# Changes to a minibinder against a DUF1854 domain-containing protein

The target is a DUF1854 domain-containing protein from Verrucomicrobiota.

Target sequence: MDQTISLYRDAWGQLMMEQEGKHSHVFLKPCFPWSEPERHLSLRDKEGVELAVVENLNDLDEESREAANAELKQARFCFEITGIESVERDFELRVWKVRTSEGPRRFLTHLDTWPLKLPGGVLILRDLAGDLYRVSDPDKLDKKSGKLFWAFRD

Starting binder sequence: MSEVQRMLNNLSIMYSMMRAADKDPEIARRIVEGEIAPRILDNLEYFERKYDRLEERYRDDPEMLEKIREAREKARAIREAVERLRR

Backbone model:
Amino acid sequence: MDQTISLYRDAWGQLMMEQEGKHSHVFLKPCFPWSEPERHLSLRDKEGVELAVVENLNDLDEESREAANAELKQARFCFEITGIESVERDFELRVWKVRTSEGPRRFLTHLDTWPLKLPGGVLILRDLAGDLYRVSDPDKLDKKSGKLFWAFRD
Amino acid sequence: MSEVQRMLNNLSIMYSMMRAADKDPEIARRIVEGEIAPRILDNLEYFERKYDRLEERYRDDPEMLEKIREAREKARAIREAVERLRR
Repeated sequence: MDQTISLYRDAWGQLMMEQEGKHSHVFLKPCFPWSEPERHLSLRDKEGVELAVVENLNDLDEESREAANAELKQARFCFEITGIESVERDFELRVWKVRTSEGPRRFLTHLDTWPLKLPGGVLILRDLAGDLYRVSDPDKLDKKSGKLFWAFRD
Repeated sequence: MSEVQRMLNNLSIMYSMMRAADKDPEIARRIVEGEIAPRILDNLEYFERKYDRLEERYRDDPEMLEKIREAREKARAIREAVERLRR
């Protein structure tokens, strides 16, 4: 029973699912938003009834994956880190206290969260709420911030 | 990994967030004023819809039934903590 799911956006921007010729307006939500925010994605109708689960975005064809990714991106904020005051462990989580271009900010990550490295040496962290924290130039962080940031590398 | 264990892992992180909020008022405020509290409550309701089916599925598996009971207890504690923070 390997069902093929097709996802697309209609003319109004709504996420639609096609399965066996039926077209439904759906909402995409992770089943486990805190531990596995990008896998086991629940597709639900407007009543909250789960119609399907996408185990991994890579299981979808390219067009469906693009539609799903667009839906997931809508709630993201991105903050530029300009300095790091502290990074401390608190139980299962890491507490980050940083300075951003928009002011001081505190956020939580998993203990095993690693910075994503982008071209040009840019680093990205995702917090538990799904917000992004960017270090555009790690080499320009002050010495204390650099030490704190790099202590969580490999 | 079973669905029940994935539920427990996810609940453990929510529980840790509540403990962090108890220790740091700024974290508590961020949970309440942002998207975190609504997402926690939505996810707890989603889990609530699964417990009866999971208990029936694992009716002959005492270890799994204990994990489901643990999930229900942790979910209730988390919901109560979120509701206290929002008042």

Every structure and outcome described here is predicted by computation, and none is measured.

Candidate 1 changes arginine 6 to tyrosine and alanine 20 to phenylalanine, both in the binder's first helix. Predicted binding is greatly reduced relative to the starting design, which remains the reference. Arg6 lies against target Phe32, forms a salt bridge with Glu36 and hydrogen-bonds to His40, while Ala20 only grazes target Asp90. The candidate has no reliable placement, so either the lost charge pair or the added bulk could be responsible.

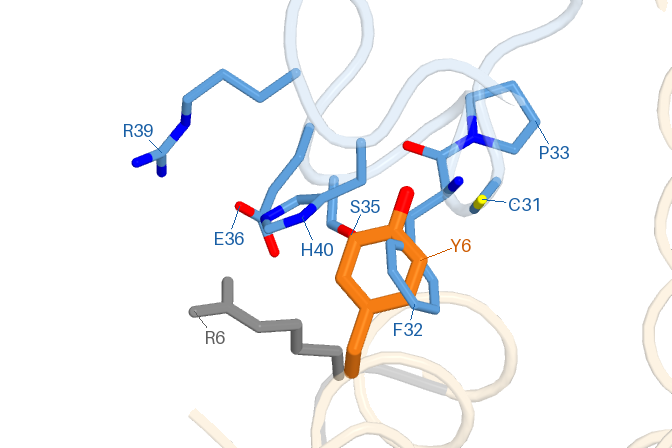
Arginine 6 to tyrosine, overlaid on the earlier pose near target Phe32, Glu36 and His40, with the old side chain gray, the new one orange and target residues blue. These views use one predicted model apiece and draw its polar contacts as dashes; the text goes by what most predictions agree on, which may be fewer bonds.

Candidate 2 changes isoleucine 36 to leucine in the third helix, and predicted binding is improved. Isoleucine touches target Ala129, whereas leucine also reaches Trp34. Branching farther from the backbone probably suits this nonpolar patch, although contacts elsewhere also come and go. This candidate becomes the reference.

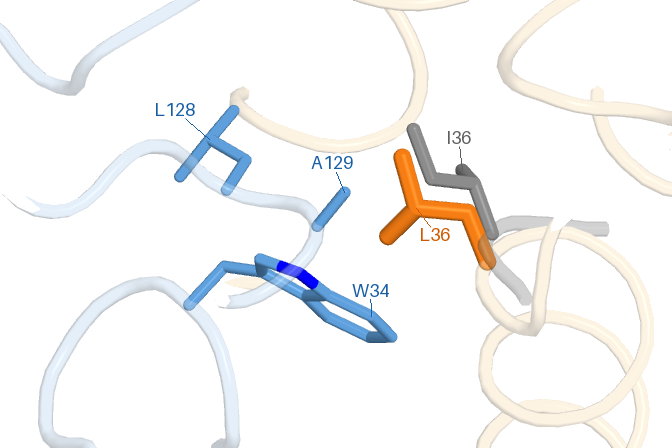
Isoleucine 36 to leucine, beside target Trp34, Leu128 and Ala129.

Candidate 3 changes isoleucine 13 to arginine in the first helix. Predicted binding is sharply reduced. In the reference, Ile13 nestles against target Trp34, Ser35 and His110. No dependable complex emerges with arginine, plausibly because a long, charged side chain is costly to bury there.

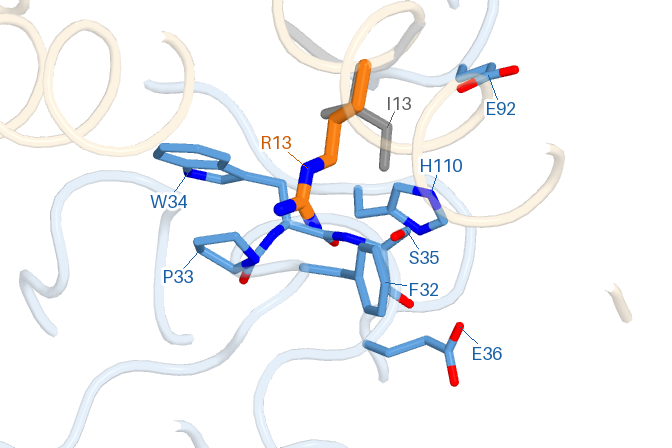
Isoleucine 13 to arginine, overlaid on the earlier pose near target Trp34, Ser35 and His110.

Candidate 4 changes tyrosine 46 to arginine in the third helix, leaving predicted binding greatly reduced. The tyrosine rests on target Cys31, Arg44 and Glu50 and hydrogen-bonds to that glutamate. Arginine could in principle pair with Glu50, but it lacks the ring and may repel Arg44. Its position on the target is uncertain.

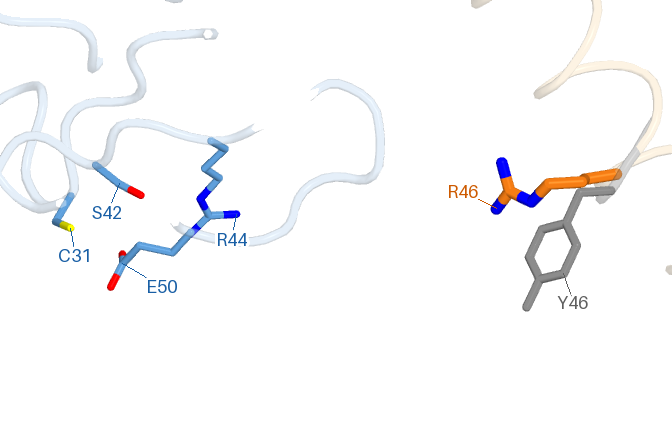
Tyrosine 46 to arginine, with target Cys31, Arg44 and Glu50.

Candidate 5 changes isoleucine 13 to serine. Predicted binding is again much reduced, with no trustworthy model of the complex. Serine is probably too small and polar to cover target Trp34 and His110. Taken with the arginine result, this suggests that the site needs nonpolar bulk.

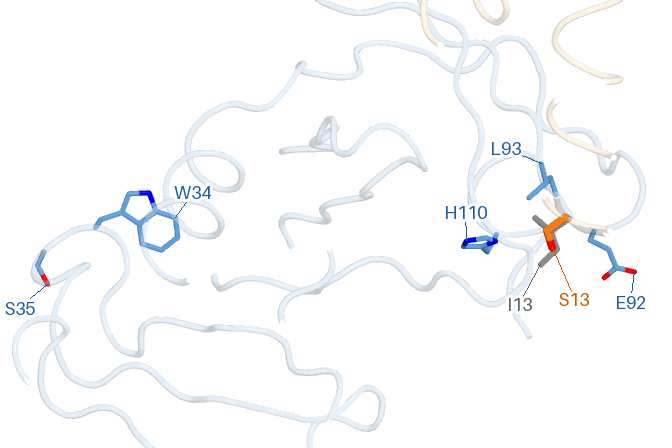
Isoleucine 13 to serine, with target Trp34, Ser35 and His110.

Candidate 6 pairs serine 16 to asparagine, in the first helix, with aspartate 42 to alanine, in the third. Together they leave predicted binding strongly reduced. Ser16 sits against target Leu93, and Asp42 forms salt bridges with target Lys29 and Arg44, which alanine cannot make. No reliable arrangement emerges, and the two effects cannot be separated.

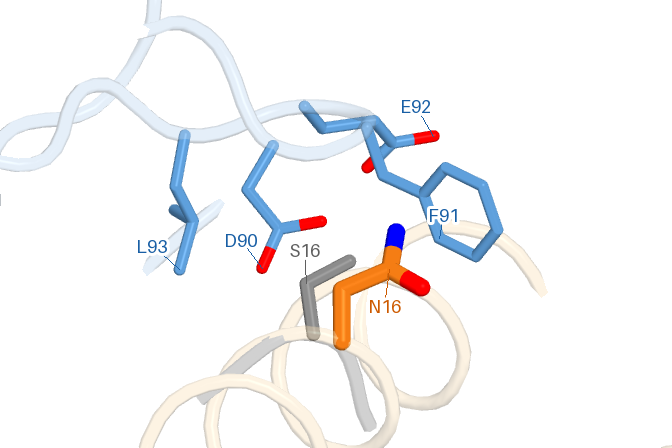
Serine 16 to asparagine, overlaid on the earlier pose near target Glu92 and Leu93.

Candidate 7 changes methionine 17 to tyrosine, in the first helix, and leucine 36 to alanine. Predicted binding is greatly reduced. Flexible Met17 fits among target Trp34, Leu93, Leu108 and Leu128, but the rigid tyrosine keeps only Trp34. Binder Ala36 loses Trp34 and scarcely reaches Ala129. The binder shifts and its second helix loses packing against target Arg106 and Phe107, suggesting that the nonpolar center helps position neighboring contacts.

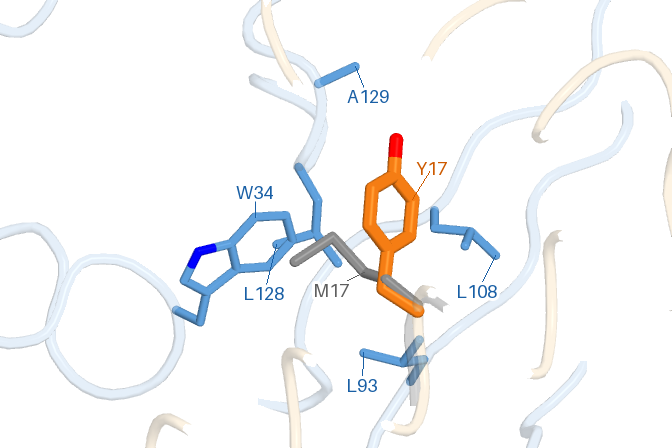
Methionine 17 to tyrosine, among target Trp34, Leu93, Leu108 and Leu128.

Candidate 8 changes glutamate 35 to isoleucine and leucine 36 to isoleucine, side by side in the third helix. The result is much reduced predicted binding and no credible placement. Isoleucine cannot reproduce the salt bridge from Glu35 to target Arg76, and position 36 reverts to the less favored starting residue. Adjacent beta-branched residues may also destabilize the helix.

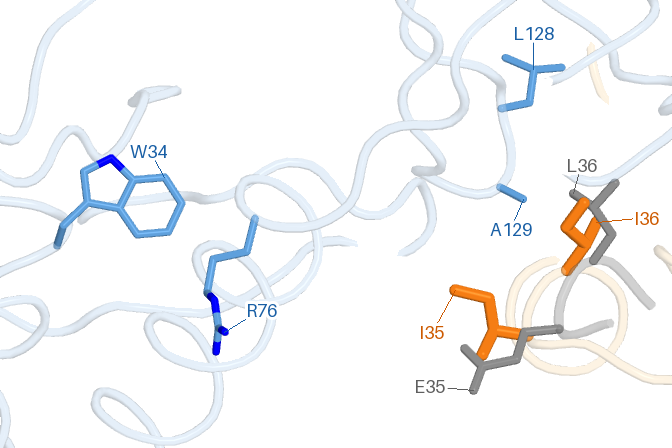
Glutamate 35 and leucine 36 each to isoleucine, near target Trp34, Arg76 and Ala129.

Candidate 9 changes isoleucine 27 to valine, in the second helix, and tyrosine 46 to valine. Predicted binding is heavily reduced. Ile27 lies along target Arg106, Phe107 and Leu108, while Tyr46 spans target Cys31, Arg44 and Glu50. Both changes shorten a packing side chain, and one removes a hydrogen bond, but the complex is too uncertain to show which matters more.

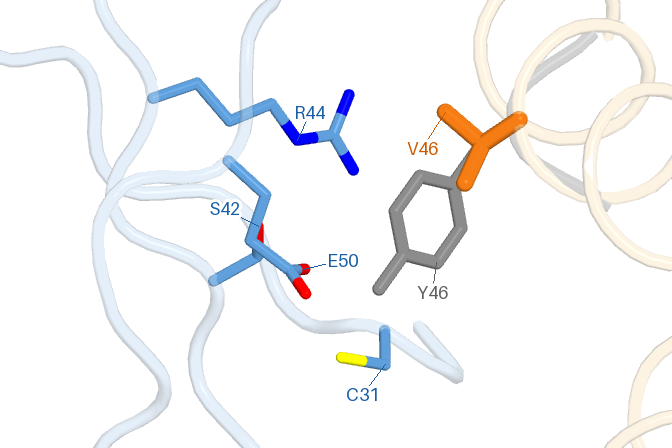
Tyrosine 46 to valine, overlaid on the earlier pose near target Cys31, Arg44 and Glu50.

Candidate 10 combines aspartate 24 to glutamate, in the loop after the first helix, with asparagine 43 to tyrosine, in the third helix. Predicted binding is greatly reduced. The binder adopts a different pose, in which Glu24 has no lasting contact to replace the salt bridge with target Arg106. Asn43 hydrogen-bonds to the backbone of target Cys31 and touches Pro33 and Trp34, whereas tyrosine meets Trp34 and Phe77. Both sites may depend on short side chains.

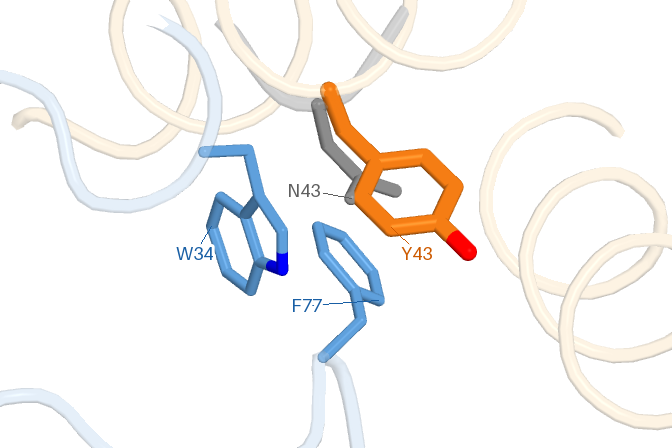
Asparagine 43 to tyrosine, with the old binder overlaid on the new pose near target Trp34 and Phe77.

Candidate 11 changes serine 16 to valine, and this alone leaves predicted binding far reduced. Valine keeps no consistent contact where serine touches target Leu93. Binder Ser12 also loses its hydrogen bond to target Glu92, and binder Met17 loses Leu93. The site appears to favor a small polar residue over a branched, nonpolar one.

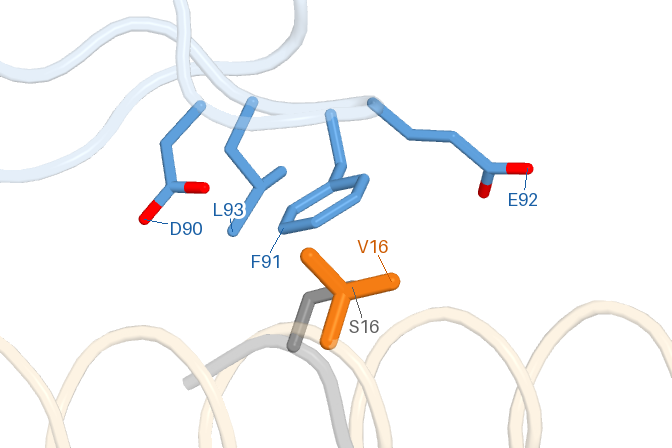
Serine 16 to valine, beside target Glu92 and Leu93.

Candidate 12 changes glutamate 35 to glutamine and isoleucine 40 to leucine, both in the third helix. Predicted binding is reduced by a wide margin. Glutamine lacks the charge that pairs with target Arg76, and leucine reshapes a side chain resting on target Trp34. With no dependable model, the contacts do not explain so large an effect from such conservative changes.

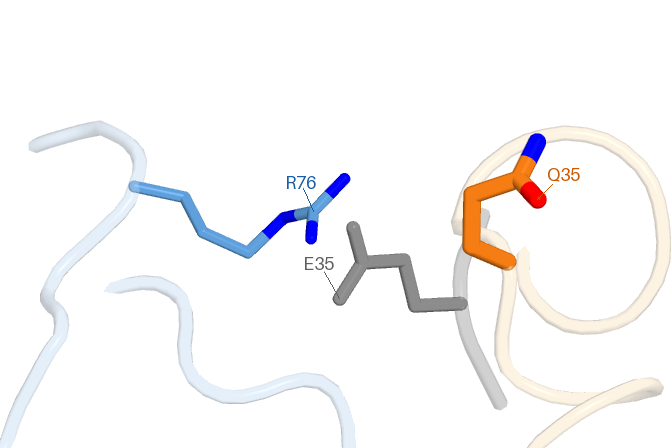
Glutamate 35 to glutamine, overlaid on the earlier pose near target Arg76.

Candidate 13 changes glutamate 3 to isoleucine, early in the first helix, and leucine 36 to alanine. Predicted binding is reduced. Either residue at position 3 only brushes target Phe32, while Ala36 retains little of leucine's contact with target Trp34 and Ala129. That lost packing is the likelier cause, though it is not tested alone.

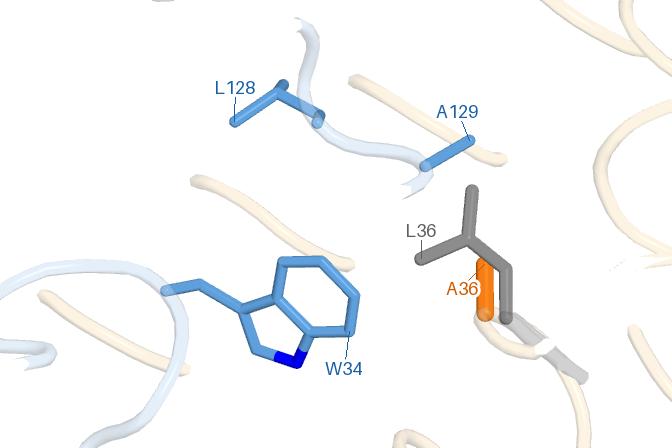
Leucine 36 to alanine, beside target Trp34, Leu128 and Ala129.

Candidate 14 changes arginine 30 to glutamine, in the second helix, and arginine 39 to lysine, in the third. Predicted binding is improved. Gln30 keeps the hydrogen bond to the backbone of target Arg106 and gives up salt bridges with Asp127 and Asp131, but removes a positive charge near Arg105, which may relieve repulsion. Lys39 still lies on target Trp34, and its hydrogen bond moves from the backbone of Leu128 to that of Ala129. Either change could supply the gain, and both enter the reference.

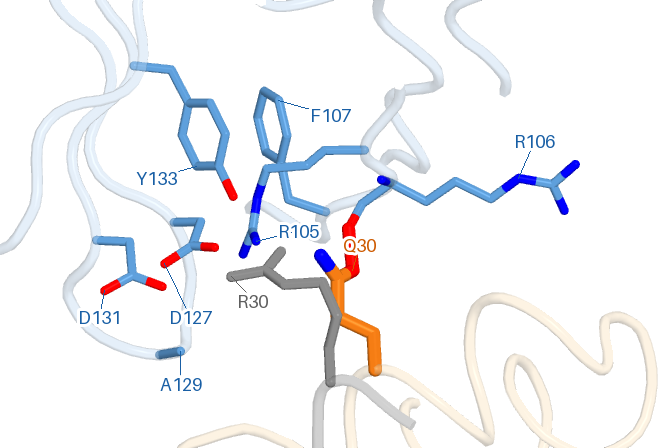
Arginine 30 to glutamine, near target Arg105, Arg106, Asp127 and Asp131.

Candidate 15 changes glutamate 26 to glutamine, in the second helix, and lysine 50 to arginine, in the third. With this pair, predicted binding is improved. Gln26 adds a hydrogen bond to the existing packing against target Arg106. Arg50 forms a salt bridge with target Glu50, which lysine hardly reaches, and binder Ala20 now touches target Leu108. Both new polar contacts plausibly help, and this candidate becomes the reference.

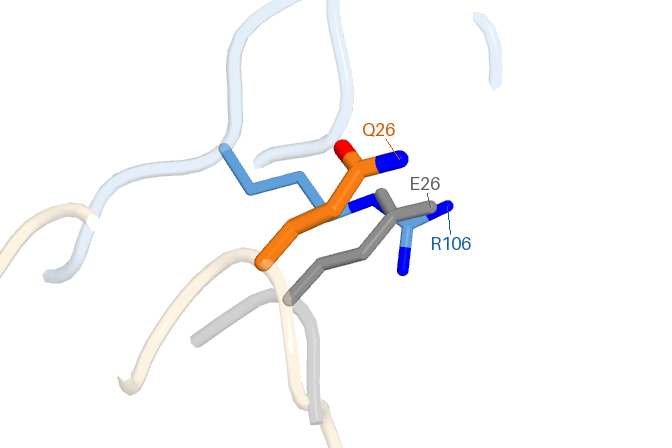
Glutamate 26 to glutamine, beside target Arg106.

Candidate 16 changes asparagine 10 to histidine and alanine 20 to serine, both in the first helix. Predicted binding is greatly reduced. Asn10 hydrogen-bonds to the backbone of target Trp34 and Ser35. Histidine adds packing on Pro33 and Trp34 and bonds to Ser35, but loses that backbone pairing. Ser20 trades contact with target Leu108 for a hydrogen bond to Asp90. The new contacts apparently do not make up for the old.

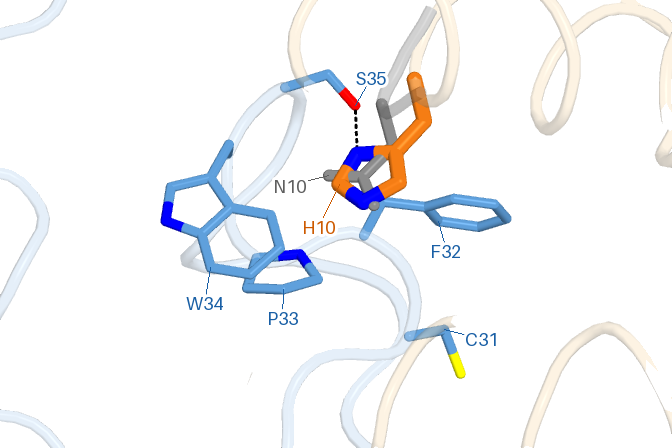
Asparagine 10 to histidine, along target Phe32, Pro33, Trp34 and Ser35.

Candidate 17 changes glutamate 35 to asparagine and isoleucine 40 to valine. Predicted binding is essentially unchanged, and the reference stands. Asn35 replaces the salt bridge to target Arg76 with a hydrogen bond, and Val40 still touches target Trp34. The charge at position 35 therefore seems dispensable here, so its loss is a doubtful explanation for candidates 8 and 12.

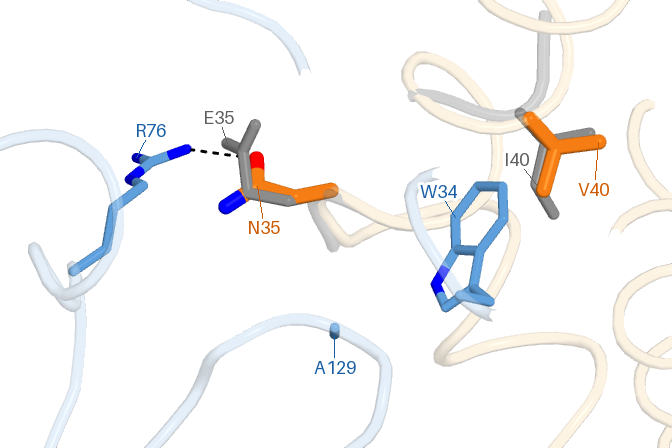
Glutamate 35 to asparagine and isoleucine 40 to valine, near target Arg76 and Trp34.

Candidate 18 changes serine 16 to alanine and arginine 19 to glutamine, both in the first helix. Predicted binding is sharply reduced. In this reference, Ser16 touches target Leu93 and hydrogen-bonds to Glu92, while Arg19 rests on target Phe91. Ala16 instead meets target Pro119, Gln19 has no stable partner, and binder Ser12 loses its bond to Glu92. Smallness alone may not suffice at position 16, although the second change clouds that inference.

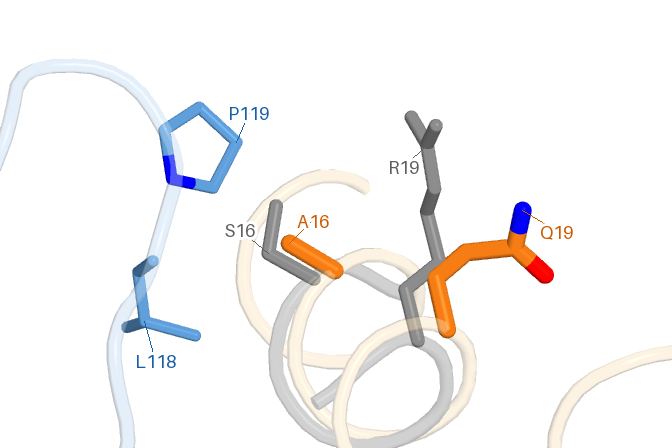
Serine 16 to alanine and arginine 19 to glutamine, with the old binder overlaid on the new pose near target Leu118 and Pro119.

The best design is candidate 15, with a confidently modelled interface and predicted binding greatly improved over the start. It carries glutamate 26 to glutamine, arginine 30 to glutamine, isoleucine 36 to leucine, arginine 39 to lysine and lysine 50 to arginine.

Final binder sequence: MSEVQRMLNNLSIMYSMMRAADKDPQIARQIVEGELAPKILDNLEYFERRYDRLEERYRDDPEMLEKIREAREKARAIREAVERLRR

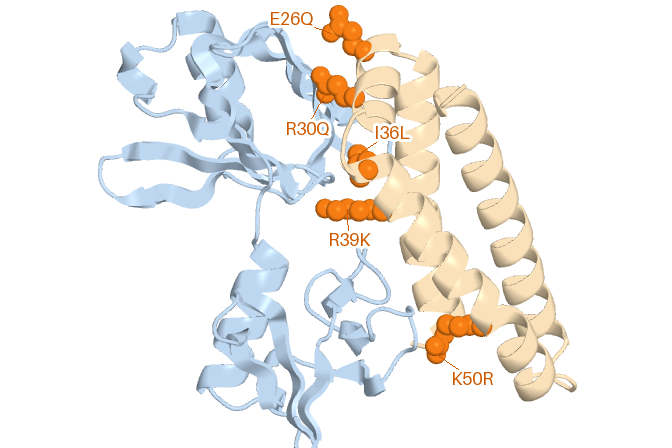
The final complex, with the target pale blue, the binder pale orange and side chains that differ from the start as orange spheres.

The predictions favor a binder that surrounds target Trp34 and the nearby Leu108, Leu128 and Ala129 with well-fitted nonpolar side chains: isoleucine at 13, methionine at 17, leucine at 36 and isoleucine or possibly valine at 40. Around this center they favor precise polar contacts, with binder Asn10 and Asn43 bonding to the target backbone, Ser16 beside target Glu92 and Leu93, and Tyr46 across target Cys31, Arg44 and Glu50.

At the rim, the favored design pairs binder Arg6 with target Glu36, Asp24 with Arg106, Asp42 with Lys29 and Arg44, and Arg50 with Glu50, and sets neutral glutamines at 26 and 30 against target Arg106. Most of these are tested only in paired changes. The clearest things to avoid are a charged or small polar residue at 13, valine at 16 and arginine at 46. Less directly, the predictions also disfavor alanine at 36 and larger rings at 10, 17, 20 and 43.